Biochemist: The target is a prophage regulatory protein from Pseudomonadota.

Target sequence, possibly a single domain: MAEQLRYFLRLPKVIALSGRSRSWIYEAIRRGEFPAPISIGARSVAWTEQSIAEWQARCIEQSRKMAGGAQS

Starting nanobody: QLQLQESGPGLVKPSETLSLTCTVSGGSISSRGYLWSWIRQPPGKGLEWIGHITDSGITYYNPSLKNRVTISVDTSKNQFSLKLSSVTAADTAVYYCARIDLYEFLSESRGQGTLVTVSS

None of these binders has been made or tested, so all structures and outcomes are predictions.

Does Y60→L in the binder reduce predicted binding?

Structural biologist: Yes, predicted binding falls sharply. Y60, in CDR2, hydrogen-bonds to the backbone of target I29 and F34 and rests against I29, P35 and A36. Leucine lacks the hydroxyl and ring that probably secure this site, though the candidate cannot be placed reliably. The starting sequence remains the working design.

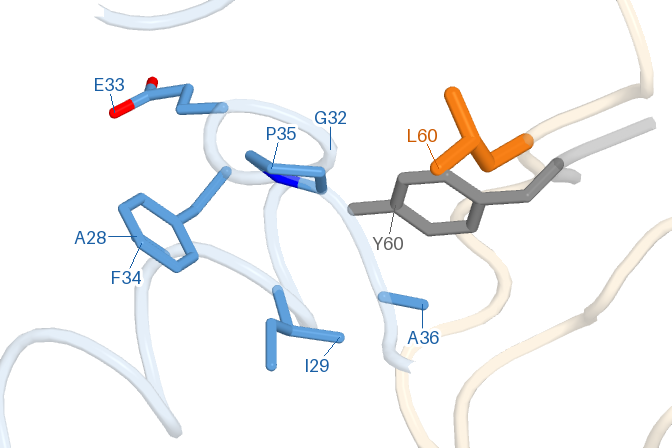
Y60→L near target I29, F34, P35 and A36, with the old side chain gray, the new one orange and target residues blue. Throughout, dashed lines are the polar contacts of just the one model drawn; a bond that most other predictions lack is treated as absent in the text.

Biochemist: Would S107→E be expected to raise or lower binding?

Structural biologist: It is predicted to raise it greatly, and this becomes the working design. S107, in CDR3, has no stable contact. Glutamate hydrogen-bonds to target S39, lies against R43 and pairs with its backbone, plausibly anchoring the loop. Binder F105 also gains target R22 and I25.

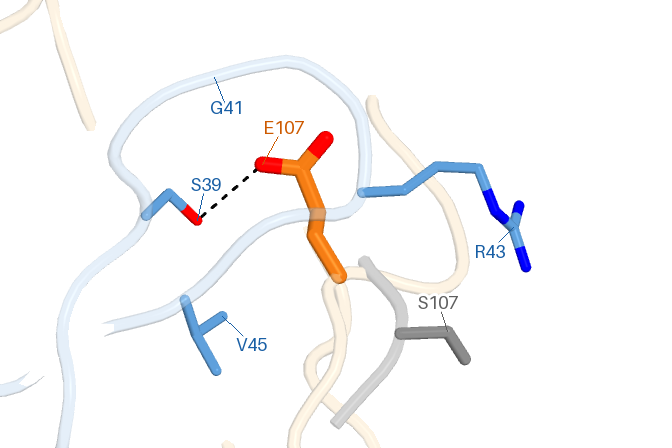
S107→E near target S39 and R43, with the old binder overlaid on the new pose.

Biochemist: What would you expect Y103→G to do?

Structural biologist: It is expected to strengthen binding, so it is carried forward. This CDR3 position gives up contact with target Y26 but keeps its backbone hydrogen bond to R22. The contacts don't explain the gain, though glycine may let the loop settle more comfortably.

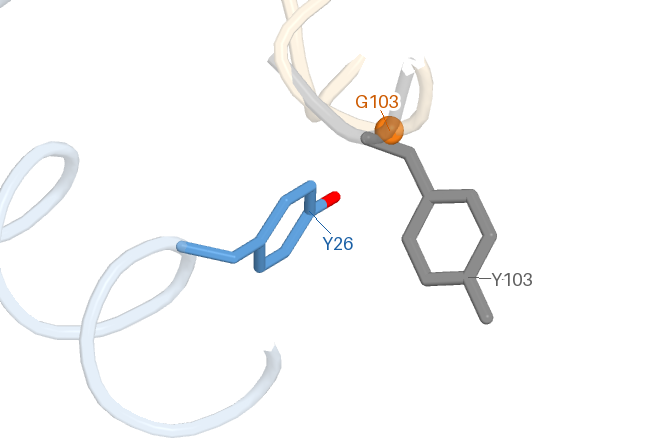
Y103→G beside target Y26.

Biochemist: How does L106→W compare with the working design?

Structural biologist: It probably underperforms badly. L106, in CDR3, only grazes target R43 and V45, whereas tryptophan reaches L11, I25, Y26, I29, P37 and W47. Binder L102 and F105 already cover much of that surface, so the large ring may compete with them.

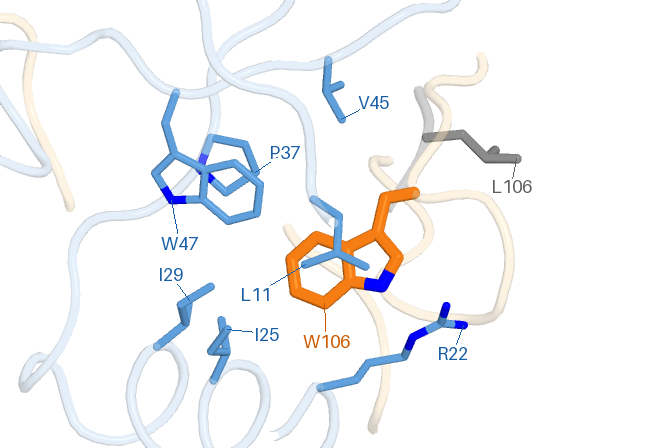
L106→W among target L11, I25, I29, P37 and W47.

Biochemist: Does G33→Q compromise recognition?

Structural biologist: Yes, severely, in the prediction. G33, in CDR1, skims target Y26 and R30. Glutamine finds no lasting partner, and binder G103 loses its bond to target R22. There may be little room for a side chain here.

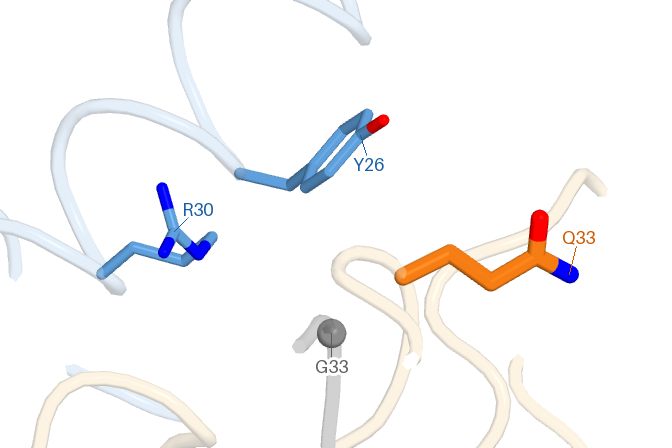
G33→Q near target Y26 and R30.

Biochemist: Do L102→W and E107→M together compromise predicted binding?

Structural biologist: Yes, modelled binding is weaker. In CDR3, L102 touches target Y26 and I29, and tryptophan extends this to R22, I25, P37 and W47. Methionine, however, loses glutamate's hydrogen bonds to target S39 and R43. Either replacement could be responsible.

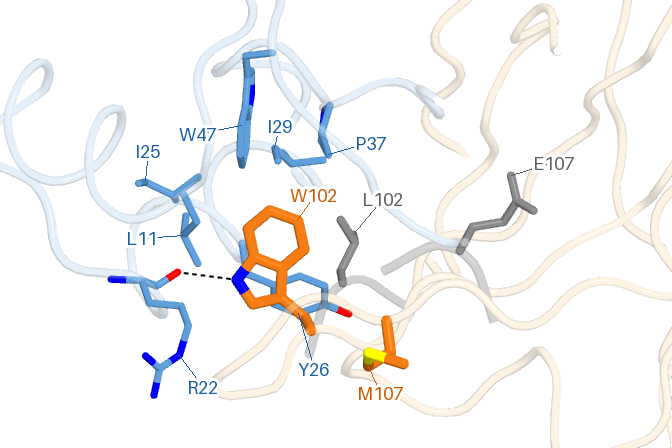
The L102→W, E107→M candidate, with target R22, Y26, I29 and W47.

Biochemist: Does combining R32→V with Y60→S reduce modelled binding?

Structural biologist: Yes, a large drop is predicted. Valine in CDR1 still touches target R30 and removes a close pairing of positive charges. Serine loses tyrosine's contacts, and binder H52 loses its bond to the target's P37 backbone. Y60→L makes the missing tyrosine the likelier cause, but this pair cannot prove it.

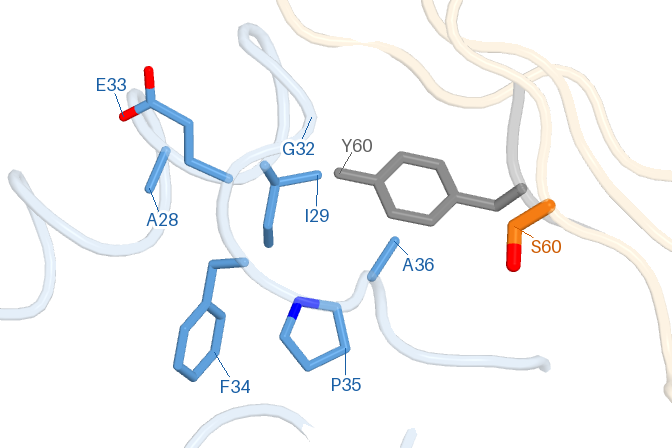
Y60→S near target I29, F34, P35 and A36.

Biochemist: Would R32→Y with G33→L be expected to raise or lower binding?

Structural biologist: It is predicted to lower it greatly. Tyrosine stays against target R30 and hydrogen-bonds to E27, while leucine meets Y26 more fully than glycine does. These contacts don't account for the loss, although it fits a preference for glycine at binder position 33.

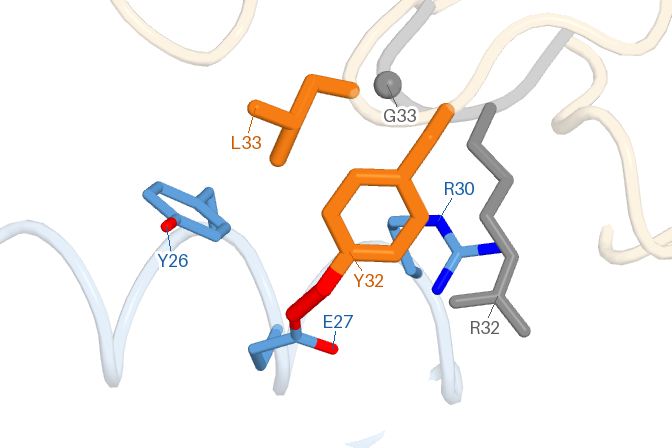
R32→Y and G33→L beside target Y26, E27 and R30.

Biochemist: What is F105→D expected to do to binding?

Structural biologist: Probably weaken it greatly. F105, in CDR3, nestles against target L11, R22, I25 and W47. Aspartate holds none of them, presumably because a small charged group suits this largely nonpolar patch poorly. Binder E107 also loses its bond to target S39.

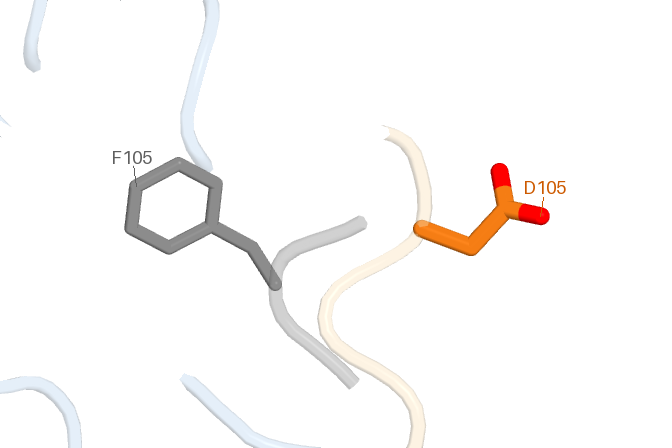
F105→D, with the old binder overlaid on the new pose and no target residue close enough to draw.

Biochemist: How does E107→D compare with the working design?

Structural biologist: It probably falls far short. Aspartate keeps both the charge and the hydrogen bonds to target S39 and R43, so the contacts offer no clear reason. Its shorter side chain might make those bonds only by straining the loop.

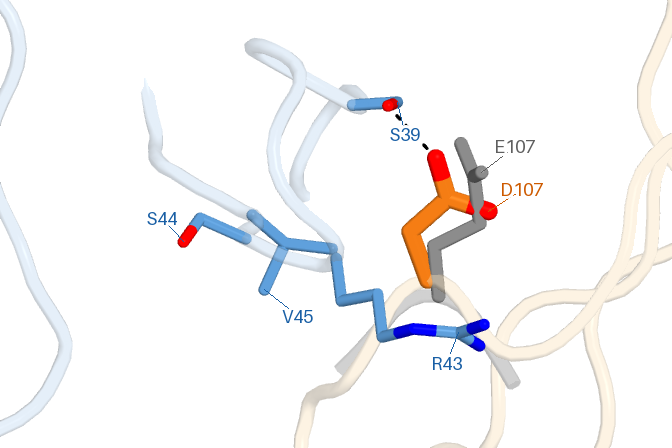
E107→D beside target S39, R43, S44 and V45.

Biochemist: Do L102→F and S109→Y compromise recognition?

Structural biologist: Yes, predicted recognition suffers badly. Phenylalanine adds target R22, I25 and W47 to leucine's contacts, but binder F105 loses L11, R22 and I25, suggesting that the rings compete. Further along CDR3, tyrosine loses serine's faint contact with target R43. Their effects cannot be separated.

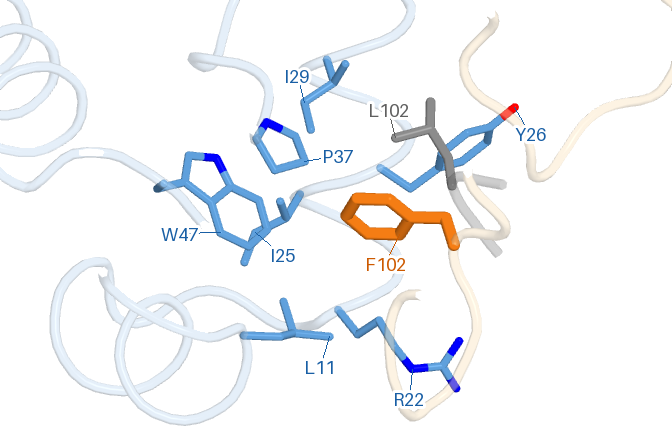
L102→F among target R22, I25, Y26, I29 and W47.

Biochemist: Does G33→N with F105→V compromise predicted binding?

Structural biologist: Yes, it is expected to bind less well. Asparagine brushes target R30 but no longer Y26, and valine leaves the patch that phenylalanine fills. Binder E107 also loses its bonds to target S39 and R43. Both replacements may contribute.

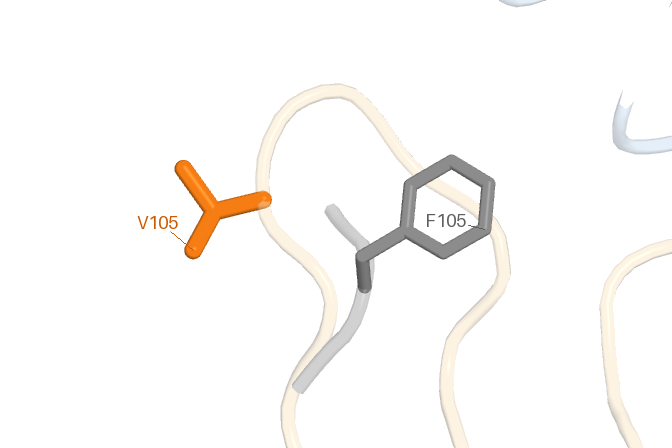
F105→V, with the old binder superimposed on the new pose and no target residue near enough to show.

Biochemist: Is E107→G predicted to reduce binding?

Structural biologist: Yes, computed binding drops steeply. Glycine only skims target R43 and V45, without glutamate's hydrogen bonds. Binder E108 picks up target S39, apparently without compensating, and binder F105 loses target L11 and R22.

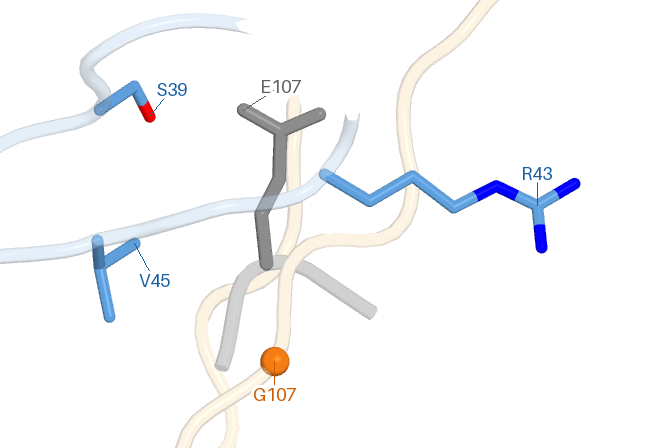
E107→G near target S39, R43 and V45.

Biochemist: Would S56→L with E108→D be expected to raise or lower binding?

Structural biologist: The pair is predicted to raise it, and both enter the working design. In CDR2, leucine trades serine's bond to the target's R30 backbone for contact along R30 and R31, while binder T54 takes over that bond. In CDR3, aspartate loses E108's backbone hydrogen bond to target R43. Leucine's fit against the arginines' hydrocarbon stems may help, but neither replacement appears alone.

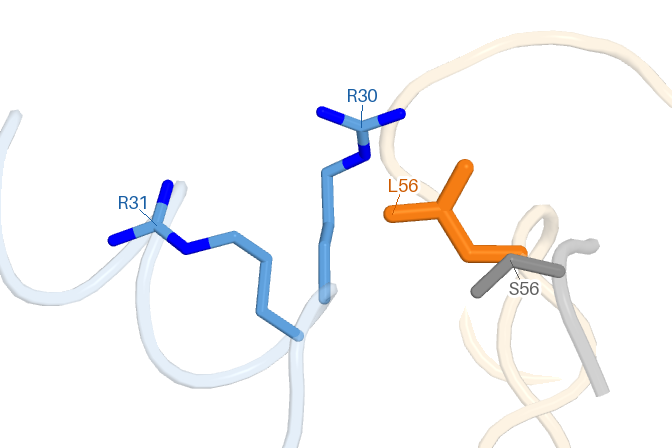
S56→L beside target R30 and R31.

Biochemist: What do you expect from Y60→K?

Structural biologist: Weaker binding is predicted. Lysine touches target G32 and hydrogen-bonds to its backbone, which seems a poor substitute for tyrosine's bonds and broad ring. Binder H52 also loses its bond to target P37.

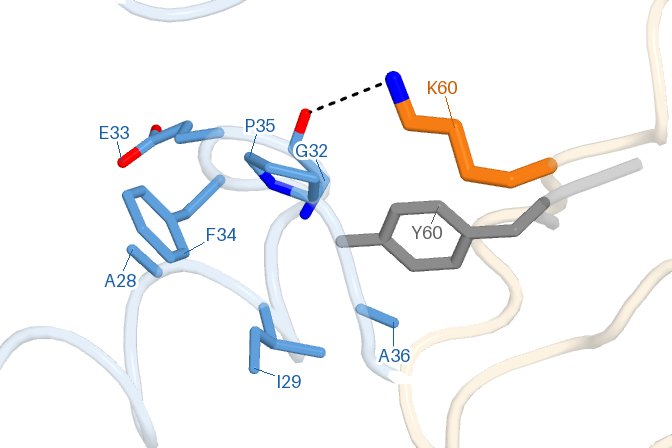
Y60→K near target I29, G32, F34 and P35.

Biochemist: How does T54→Q measure up against the working design?

Structural biologist: It probably does much worse. Glutamine keeps this CDR2 position's contact with target R30 and the bond to its backbone. However, binder L56 loses target R31 and binder Y60 no longer rests against target I29, so the longer side chain may disturb its neighbours.

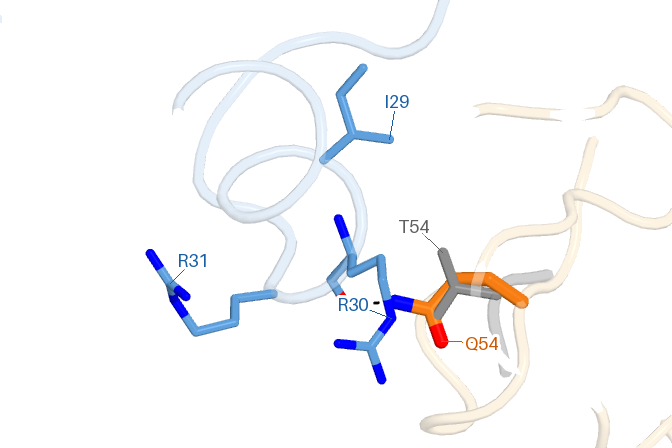
T54→Q beside target I29, R30 and R31.

Biochemist: Does F105→Y compromise recognition?

Structural biologist: No, predicted recognition is about the same. Tyrosine keeps target L11, R22 and W47 and exchanges I25 and I29 for P37, suggesting that either ring serves. The working design retains phenylalanine.

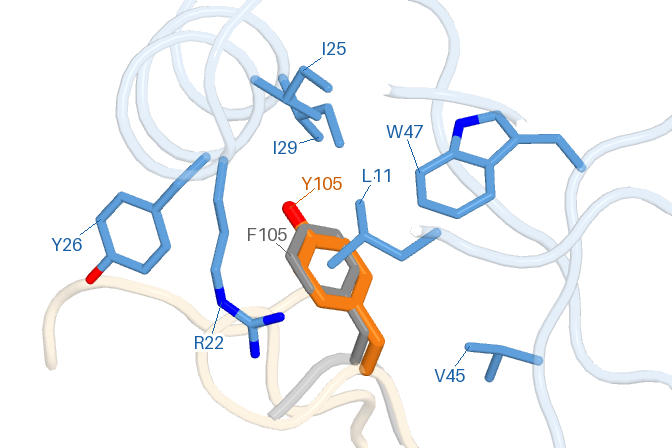
F105→Y among target L11, R22, I25, I29 and W47.

Biochemist: Does F105→G compromise modelled binding?

Structural biologist: Yes, the predicted loss is large. Glycine forms a backbone hydrogen bond with target V45, but the ring's contacts vanish. The binder shifts and loses its bonds to target R22 and S39, suggesting that the ring helps position the whole loop.

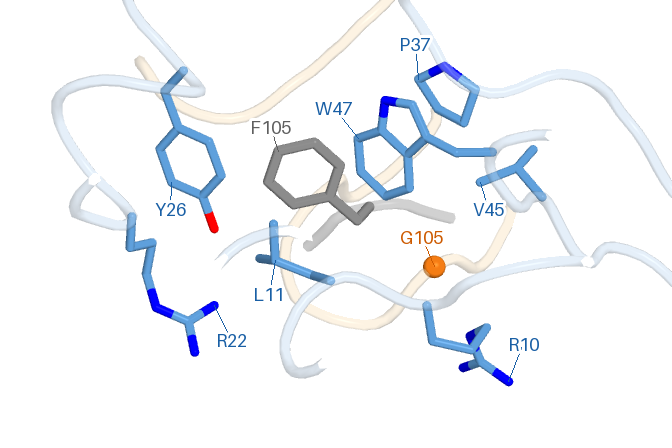
F105→G near target L11, R22, V45 and W47.

Biochemist: Which candidate is best overall?

Structural biologist: The one carrying S56→L, Y103→G, S107→E and E108→D. It has a confidently modelled interface and is predicted to bind far better than the start.

Its sequence: QLQLQESGPGLVKPSETLSLTCTVSGGSISSRGYLWSWIRQPPGKGLEWIGHITDLGITYYNPSLKNRVTISVDTSKNQFSLKLSSVTAADTAVYYCARIDLGEFLEDSRGQGTLVTVSS

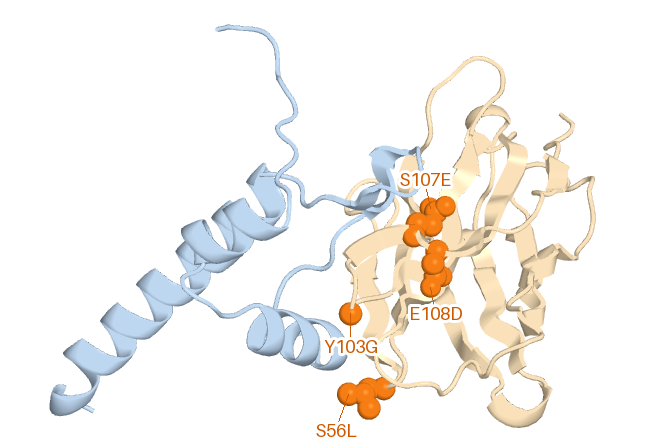
The whole final complex, with the target pale blue, the binder pale orange and side chains that differ from the start as orange spheres.

Biochemist: What does this target want from a binder?

Structural biologist: In CDR3, the predictions favor phenylalanine or tyrosine at 105, against the target patch around L11 and W47. They favor glutamate at 107, reaching target S39 and R43, and glycine over tyrosine at 103. In CDR2, they favor tyrosine at 60, bonded to the target backbone at I29 and F34, and compact threonine at 54 beside target R30. Leucine at 56 and aspartate at 108 are supported only as a pair.

They argue against removing the ring at binder position 60 or 105, or shortening E107 even to aspartate. Every candidate that replaces binder G33 or puts an aromatic ring at 102 or 106 also fares worse, although the evidence at 102 comes only from paired replacements. Extra contacts alone do not ensure stronger predicted binding.